The target is an RNA polymerase sigma24 factor from Actinomycetes.

Target sequence: MTPEQSYREYVGGNLDRLRRTAFLLCGDWHTADDLVSTVLVKLYRHWKRANGVEHLDAYVRRMLMRAWLDERRRPWRRETATAALPEPVATPGPDADRRLAVLSLLAELPPRRRAVLVLRYFCDLSVEETAEAMGCSEGTVKSQTARALDSLRADLSEGEALWI

Starting minibinder: MKKFSELTKEEKEEIRLKGGGKGYILIMLFDYLLETDEKLSEEEVEEYLEYLEKYKDFFTEEQLEEMKELLEKKRK

Here is the predicted structure of the unmutated complex.
Amino acid sequence: MTPEQSYREYVGGNLDRLRRTAFLLCGDWHTADDLVSTVLVKLYRHWKRANGVEHLDAYVRRMLMRAWLDERRRPWRRETATAALPEPVATPGPDADRRLAVLSLLAELPPRRRAVLVLRYFCDLSVEETAEAMGCSEGTVKSQTARALDSLRADLSEGEALWI
Amino acid sequence: MKKFSELTKEEKEEIRLKGGGKGYILIMLFDYLLETDEKLSEEEVEEYLEYLEKYKDFFTEEQLEEMKELLEKKRK
Repeated sequence: MTPEQSYREYVGGNLDRLRRTAFLLCGDWHTADDLVSTVLVKLYRHWKRANGVEHLDAYVRRMLMRAWLDERRRPWRRETATAALPEPVATPGPDADRRLAVLSLLAELPPRRRAVLVLRYFCDLSVEETAEAMGCSEGTVKSQTARALDSLRADLSEGEALWI
Repeated sequence: MKKFSELTKEEKEEIRLKGGGKGYILIMLFDYLLETDEKLSEEEVEEYLEYLEKYKDFFTEEQLEEMKELLEKKRK
């Protein structure tokens, strides 16, 4: 099998999962697909090393998290993106977007808390694996989890209908 | 019949898809309760019990019983 063939097979088998993870982090498909594209380019460039690691999915998840957190850490490089994203988007869109209600709840969380919930409960990572992917301590993962869940609990009490 | 604590990733995903945003939150909350030693105030236990009654169609009776037992163990 050529390196190119093995890369294409990995991507073909995992793209949906990557896109869903990125969507939960970013809040919209356009930003999520830009992030995934960045990760896939980087993965292609380093494929021989990446394909040799013991836990490739963990390696790729760390790349995704680094790319997403680095975007948040470089304000000097990013002039304010246009605030011209336009009209409020009606919930819900296509069937793939049924998670819009969860997404709006996650979007209220600071980036690191959002990432912790996504990794722990949507990707089913342990506290250890989450800490590794985020580059922080296990204690930080635990405290961020508790704070995030306290915030989300308030939304269960409300009788507001989310279209689903 | 499976308990909530015995659900696989795929079985949890089915509940998430069925329940939407509320399903996601409920699974996260109860997974968190299973993994932590945190105690709940009487008010918090009552809130969780209300959630389980409101959203009981997301779970089997066996799962609901285990989830209620878990809440009672967490009561201060």

All structures and binding effects described here are predicted by computation, not measured.

## Variant 1: E13Y/G21W/M28I

In the starting binder, our first reference, E13 has no steady target contact, G21 grazes target A101 and V102, and M28 packs against target L117, Y121 and F122. The variant's predicted affinity comes out far behind, with no reliable pose. Tryptophan may crowd position 21, or branched isoleucine may fit poorly at 28, but the replacements cannot be separated.

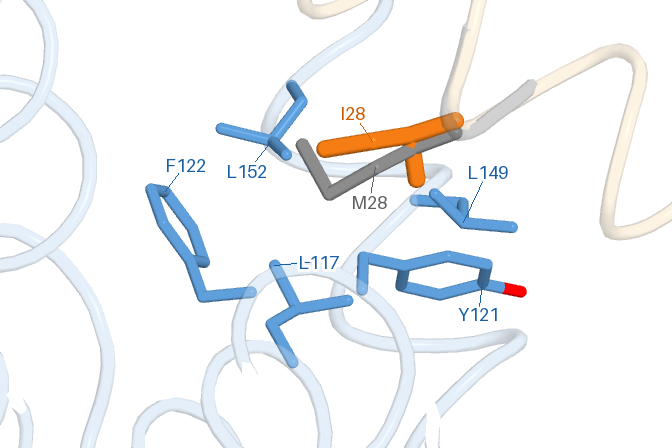
M28I near target L117, Y121 and F122, with the old side chain gray, the new one orange and target residues blue. Here and below, any dashes link polar atoms that lie close in one sampled model; the text follows the consensus of the predictions, so the two can differ.

## Variant 2: I25V/Y51M

Binder I25, in helix 2, rests on target L105, L152 and L156. Y51, in helix 3, contacts target R153 and L156 and hydrogen-bonds to the R153 backbone. I25V/Y51M renders the binder about equally potent in the prediction, so the reference stays. V25 trades L105 for target W163, while M51 keeps the packing without the hydrogen bond. Preserved hydrophobic contact may be enough here.

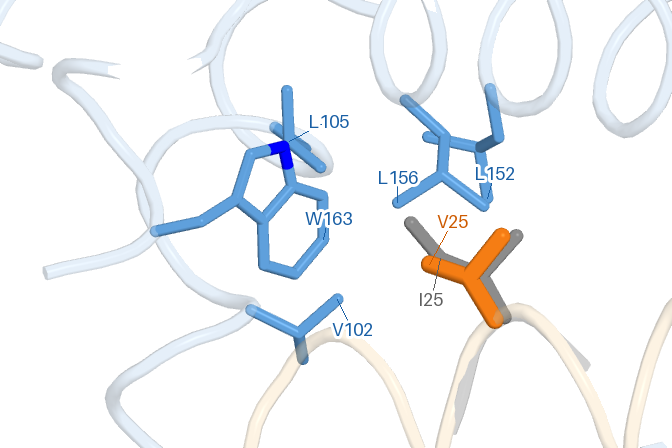
I25V among target L105, L152, L156 and W163.

## Variant 3: L26F

Binder L26, in helix 2, leans on target L156. Placing phenylalanine here greatly weakens predicted binding. No dependable pose emerges, perhaps because a rigid ring cannot fit where leucine does.

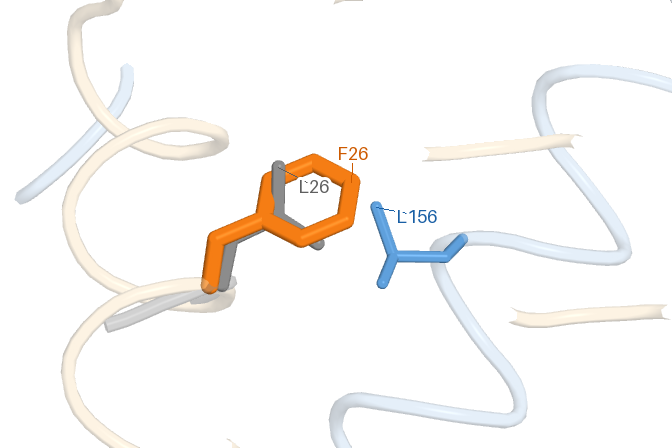
L26F beside target L156.

## Variant 4: E35Q

Binder E35, late in helix 2, forms a salt bridge with target R120 and a hydrogen bond with target Y121. Per the model, E35Q probably impairs recognition of the target, and the pose becomes uncertain. Glutamine is similar in size but neutral, which suggests that the negative charge matters.

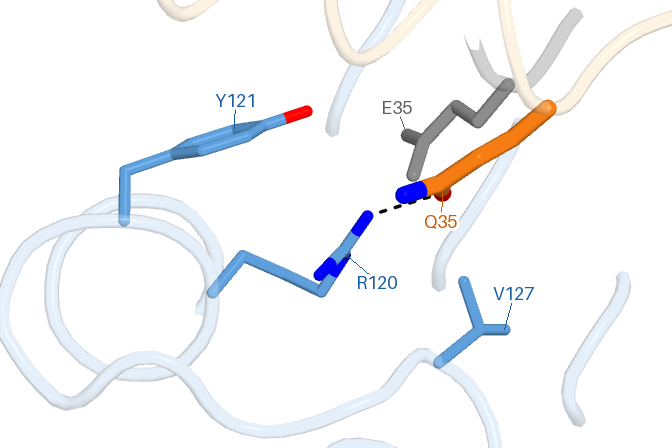
E35Q near target R120 and Y121.

## Variant 5: I25S/L29T

Binder I25 covers target L105, L152 and L156, while L29, one turn along, touches target L149 and R153. The I25S/L29T change is predicted to hurt binding badly, leaving no trustworthy pose. Two short polar side chains probably leave the target's leucines poorly covered, though neither can be blamed alone.

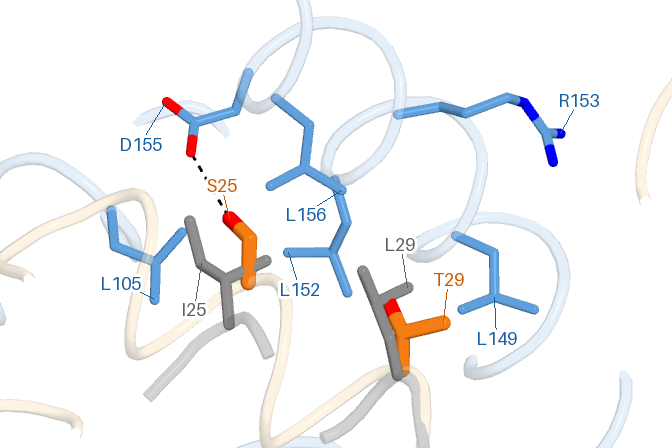
I25S/L29T facing target L105, L149, L152, R153 and L156.

## Variant 6: L26R

This replacement returns to binder L26 and its contact with target L156. Set against the reference, the computed affinity falls far behind, without a reliable pose. As both phenylalanine and arginine fare badly, the site seems to need a hydrophobic side chain of modest size.

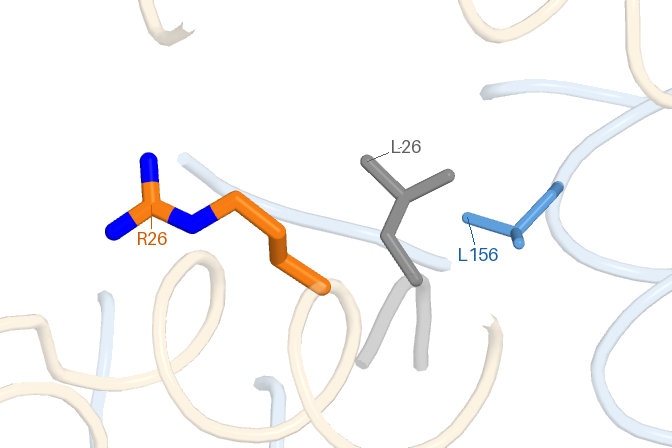
L26R beside target L156.

## Variant 7: Y32F/Y51R/K54R

Binder Y32 lies against target T145, A146 and L149. Y51 packs on and hydrogen-bonds to target R153 and touches L156, while K54 brushes target residues 156–158. Together the replacements render the binder less potent in the model, and its placement is uncertain. R51 could repel target R153, but this variant isolates no single cause.

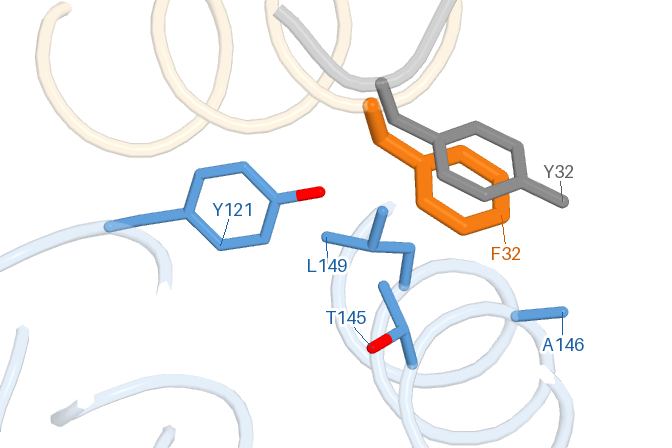
Y32F near target T145, A146 and L149, with the variant laid onto the earlier design's pose.

## Variant 8: L29R

Binder L29, midway along helix 2, contacts target L149 and R153. Arginine here strengthens predicted binding, and the variant becomes the reference. R29 keeps L149 but leaves R153. Binder K54 gains a hydrogen bond to the target S157 backbone, while binder E35 and Y51 each lose one. Arginine's long stem can still cover leucine, and its charge may suit nearby target D150, although this pose shows no salt bridge between them.

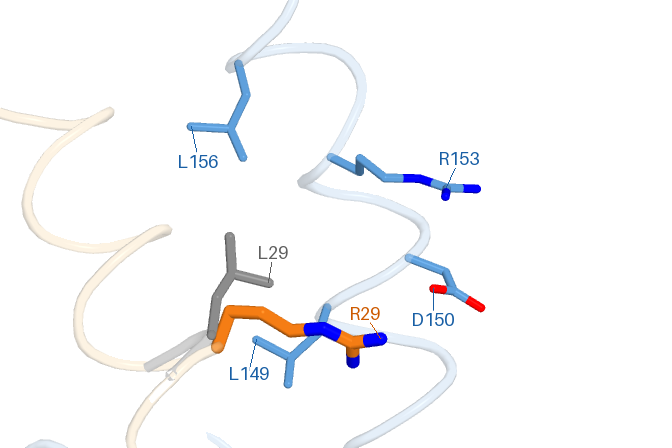
L29R near target L149, D150 and R153.

## Variant 9: Y32F/E35D/L70I

Binder Y32 now touches target T145 and L149, E35 pairs with target R120, and L70, in helix 4, has no steady target contact. Per the model, the combination probably enhances recognition greatly, and it becomes the reference. F32 adds target K142 and A146, D35 keeps the salt bridge, and I70 stays off the interface. Binder T36 also reaches K142. Dropping the hydroxyl may let the ring settle closer, though the credit is shared for now.

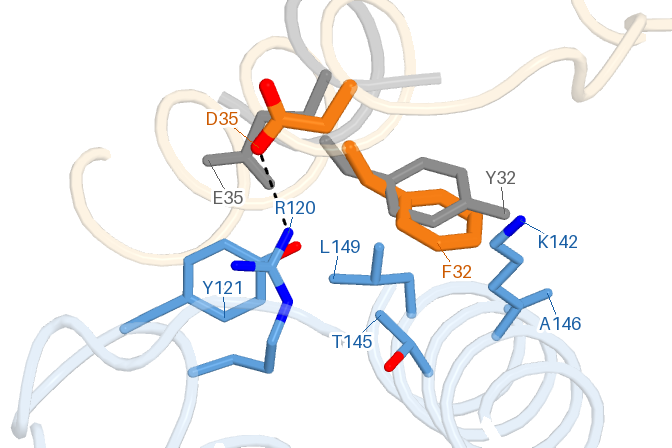
Y32F/E35D near target R120, K142, T145, A146 and L149.

## Variant 10: E13D/G21A

Binder E13, in helix 1, has no lasting target contact, and G21 lightly touches target A101 and L105. The E13D/G21A change helps predicted binding and is carried forward. D13 only grazes target R98, and A21 touches what glycine did, so the contacts explain little. Alanine may stabilize helix 2, but its effect is not isolated.

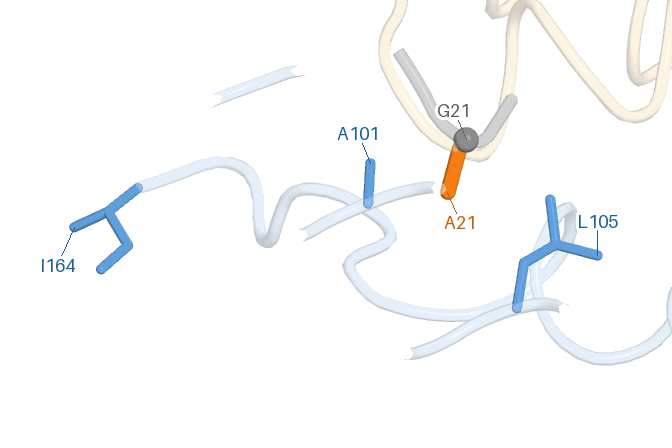
G21A near target A101 and L105.

## Variant 11: F32Y

Binder F32 packs against target K142, T145, A146 and L149. With the hydroxyl restored, predicted affinity comes out behind the reference. Y32 loses K142 and A146, and binder T36 also lets go of K142. This single reversal suggests that phenylalanine contributed to the gain in variant 9, and that variant 7 suffered from its other replacements.

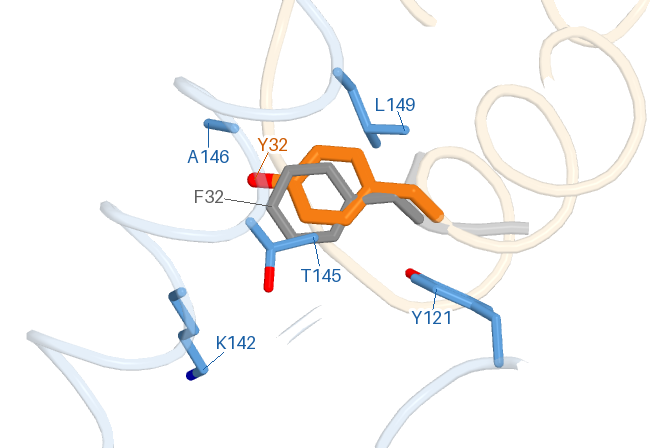
F32Y near target K142, T145, A146 and L149.

## Variant 12: K9A/L17W

In binder helix 1, K9 forms a salt bridge with target D124, and L17 rests on target P94 and R98. K9A/L17W renders the binder far less potent, as modelled. A9 still touches D124 but has no charge to offer, and W17 contacts target R20 instead of leucine's partners. Either loss could be responsible.

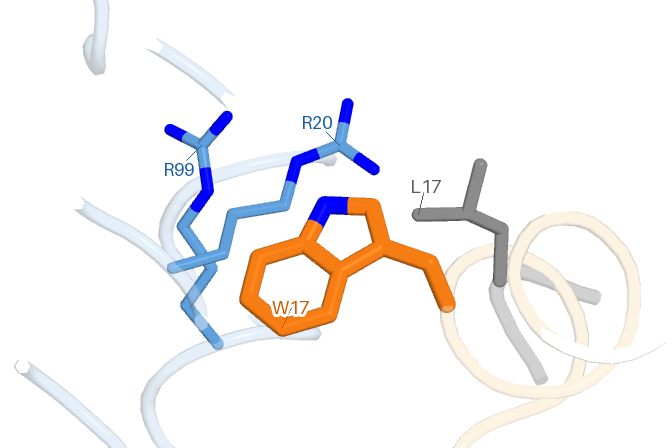
L17W with target R20 and R99, the old binder laid onto the new pose.

## Variant 13: A21N

Binder A21 only skims target A101 and L105. Asparagine here leaves predicted binding about as it is, and the reference keeps alanine. N21 packs against both residues and hydrogen-bonds to the A101 backbone. The cost of stripping water from the amide may offset these gains.

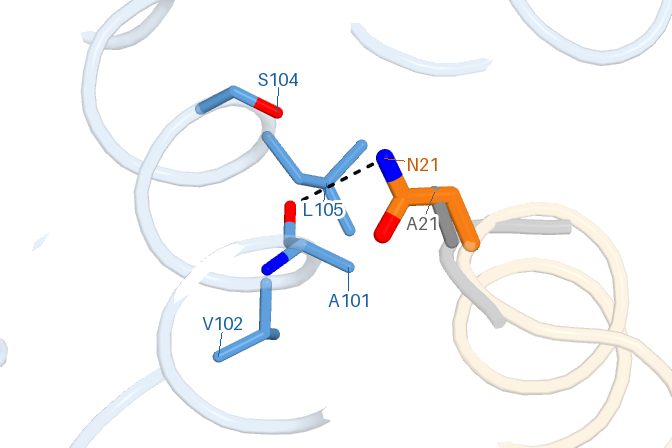
A21N near target A101 and L105.

## Variant 14: I25M

Binder I25 sits against target L105, L152, D155 and L156. Per the model, I25M probably impairs recognition severely. M25 retains only L156, and binder K22 loses its hydrogen bond to the target D155 backbone. Since valine was tolerated in variant 2, the site appears to want a compact, branched hydrophobic group.

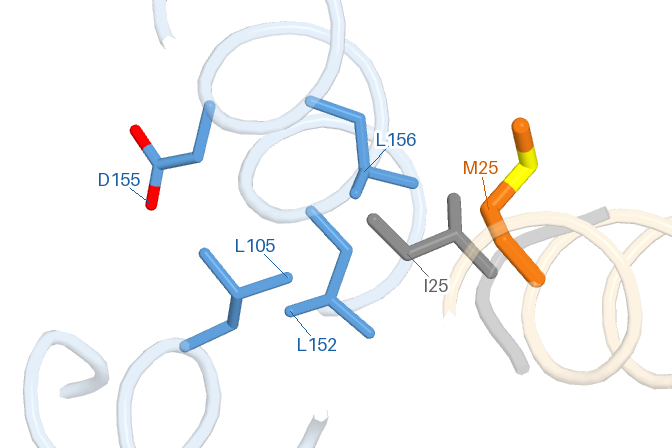
I25M among target L105, L152, D155 and L156.

## Variant 15: K9L

Here only binder K9, the salt-bridge partner of target D124, is replaced. The K9L change is expected to hurt binding greatly. L9 hardly reaches D124, pointing to the lost charge pair as the likely cause.

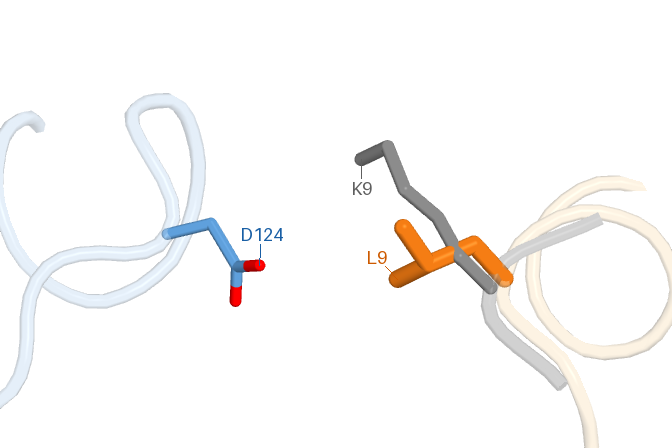
K9L beside target D124.

## Variant 16: K9T/L17M

Binder K9 pairs with target D124, while L17 contacts target P94 and R98. This variant's computed affinity comes out far behind the reference. T9 merely brushes D124, and M17 keeps R98 but loses P94. Removing lysine was costly alone, so methionine's own effect remains unknown.

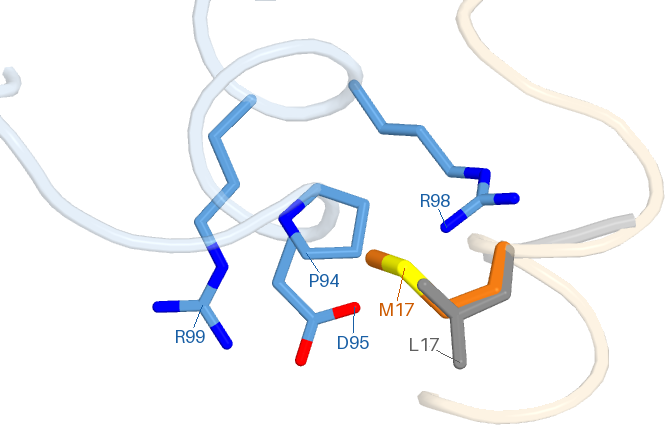
L17M near target P94 and R98.

## The final design

The best design is variant 10, carrying E13D/G21A/L29R/Y32F/E35D/L70I. It is predicted to bind far better than the starting binder, with a confidently modelled interface in which binder R29 forms a salt bridge with target D150.

Final sequence: MKKFSELTKEEKDEIRLKGGAKGYILIMRFDFLLDTDEKLSEEEVEEYLEYLEKYKDFFTEEQLEEMKEILEKKRK

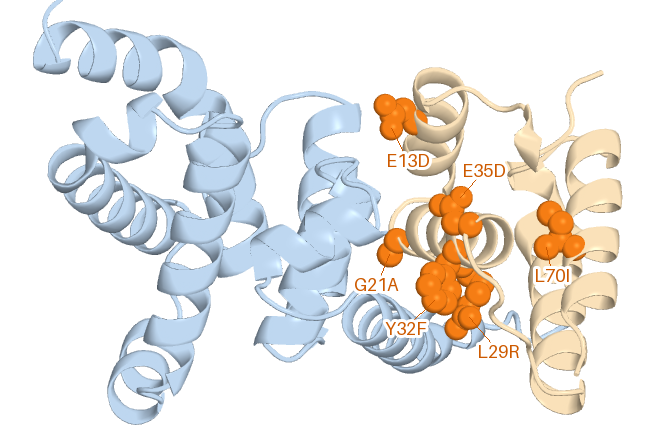
The final complex, with the target pale blue, the binder pale orange and side chains that differ from the start as orange spheres.

The predictions favor a hydrophobic face on binder helix 2. That means isoleucine, or possibly valine, at 25 against target L105, L152 and L156, leucine at 26, and phenylalanine rather than tyrosine at 32. Binder Y24 and M28 extend this face toward target V102, L117, Y121 and F122, though neither was tested alone.

Around it, the predictions favor complementary charges: binder K9 for target D124, R29 for D150, and an acid at 35 for R120. Binder E44 and E47, both untested, pair with target R153, while binder position 21 accepts alanine or asparagine. The modelled results argue against removing the charge at 9 or 35, methionine at 25, phenylalanine or arginine at 26, and short polar residues at 25 and 29 together.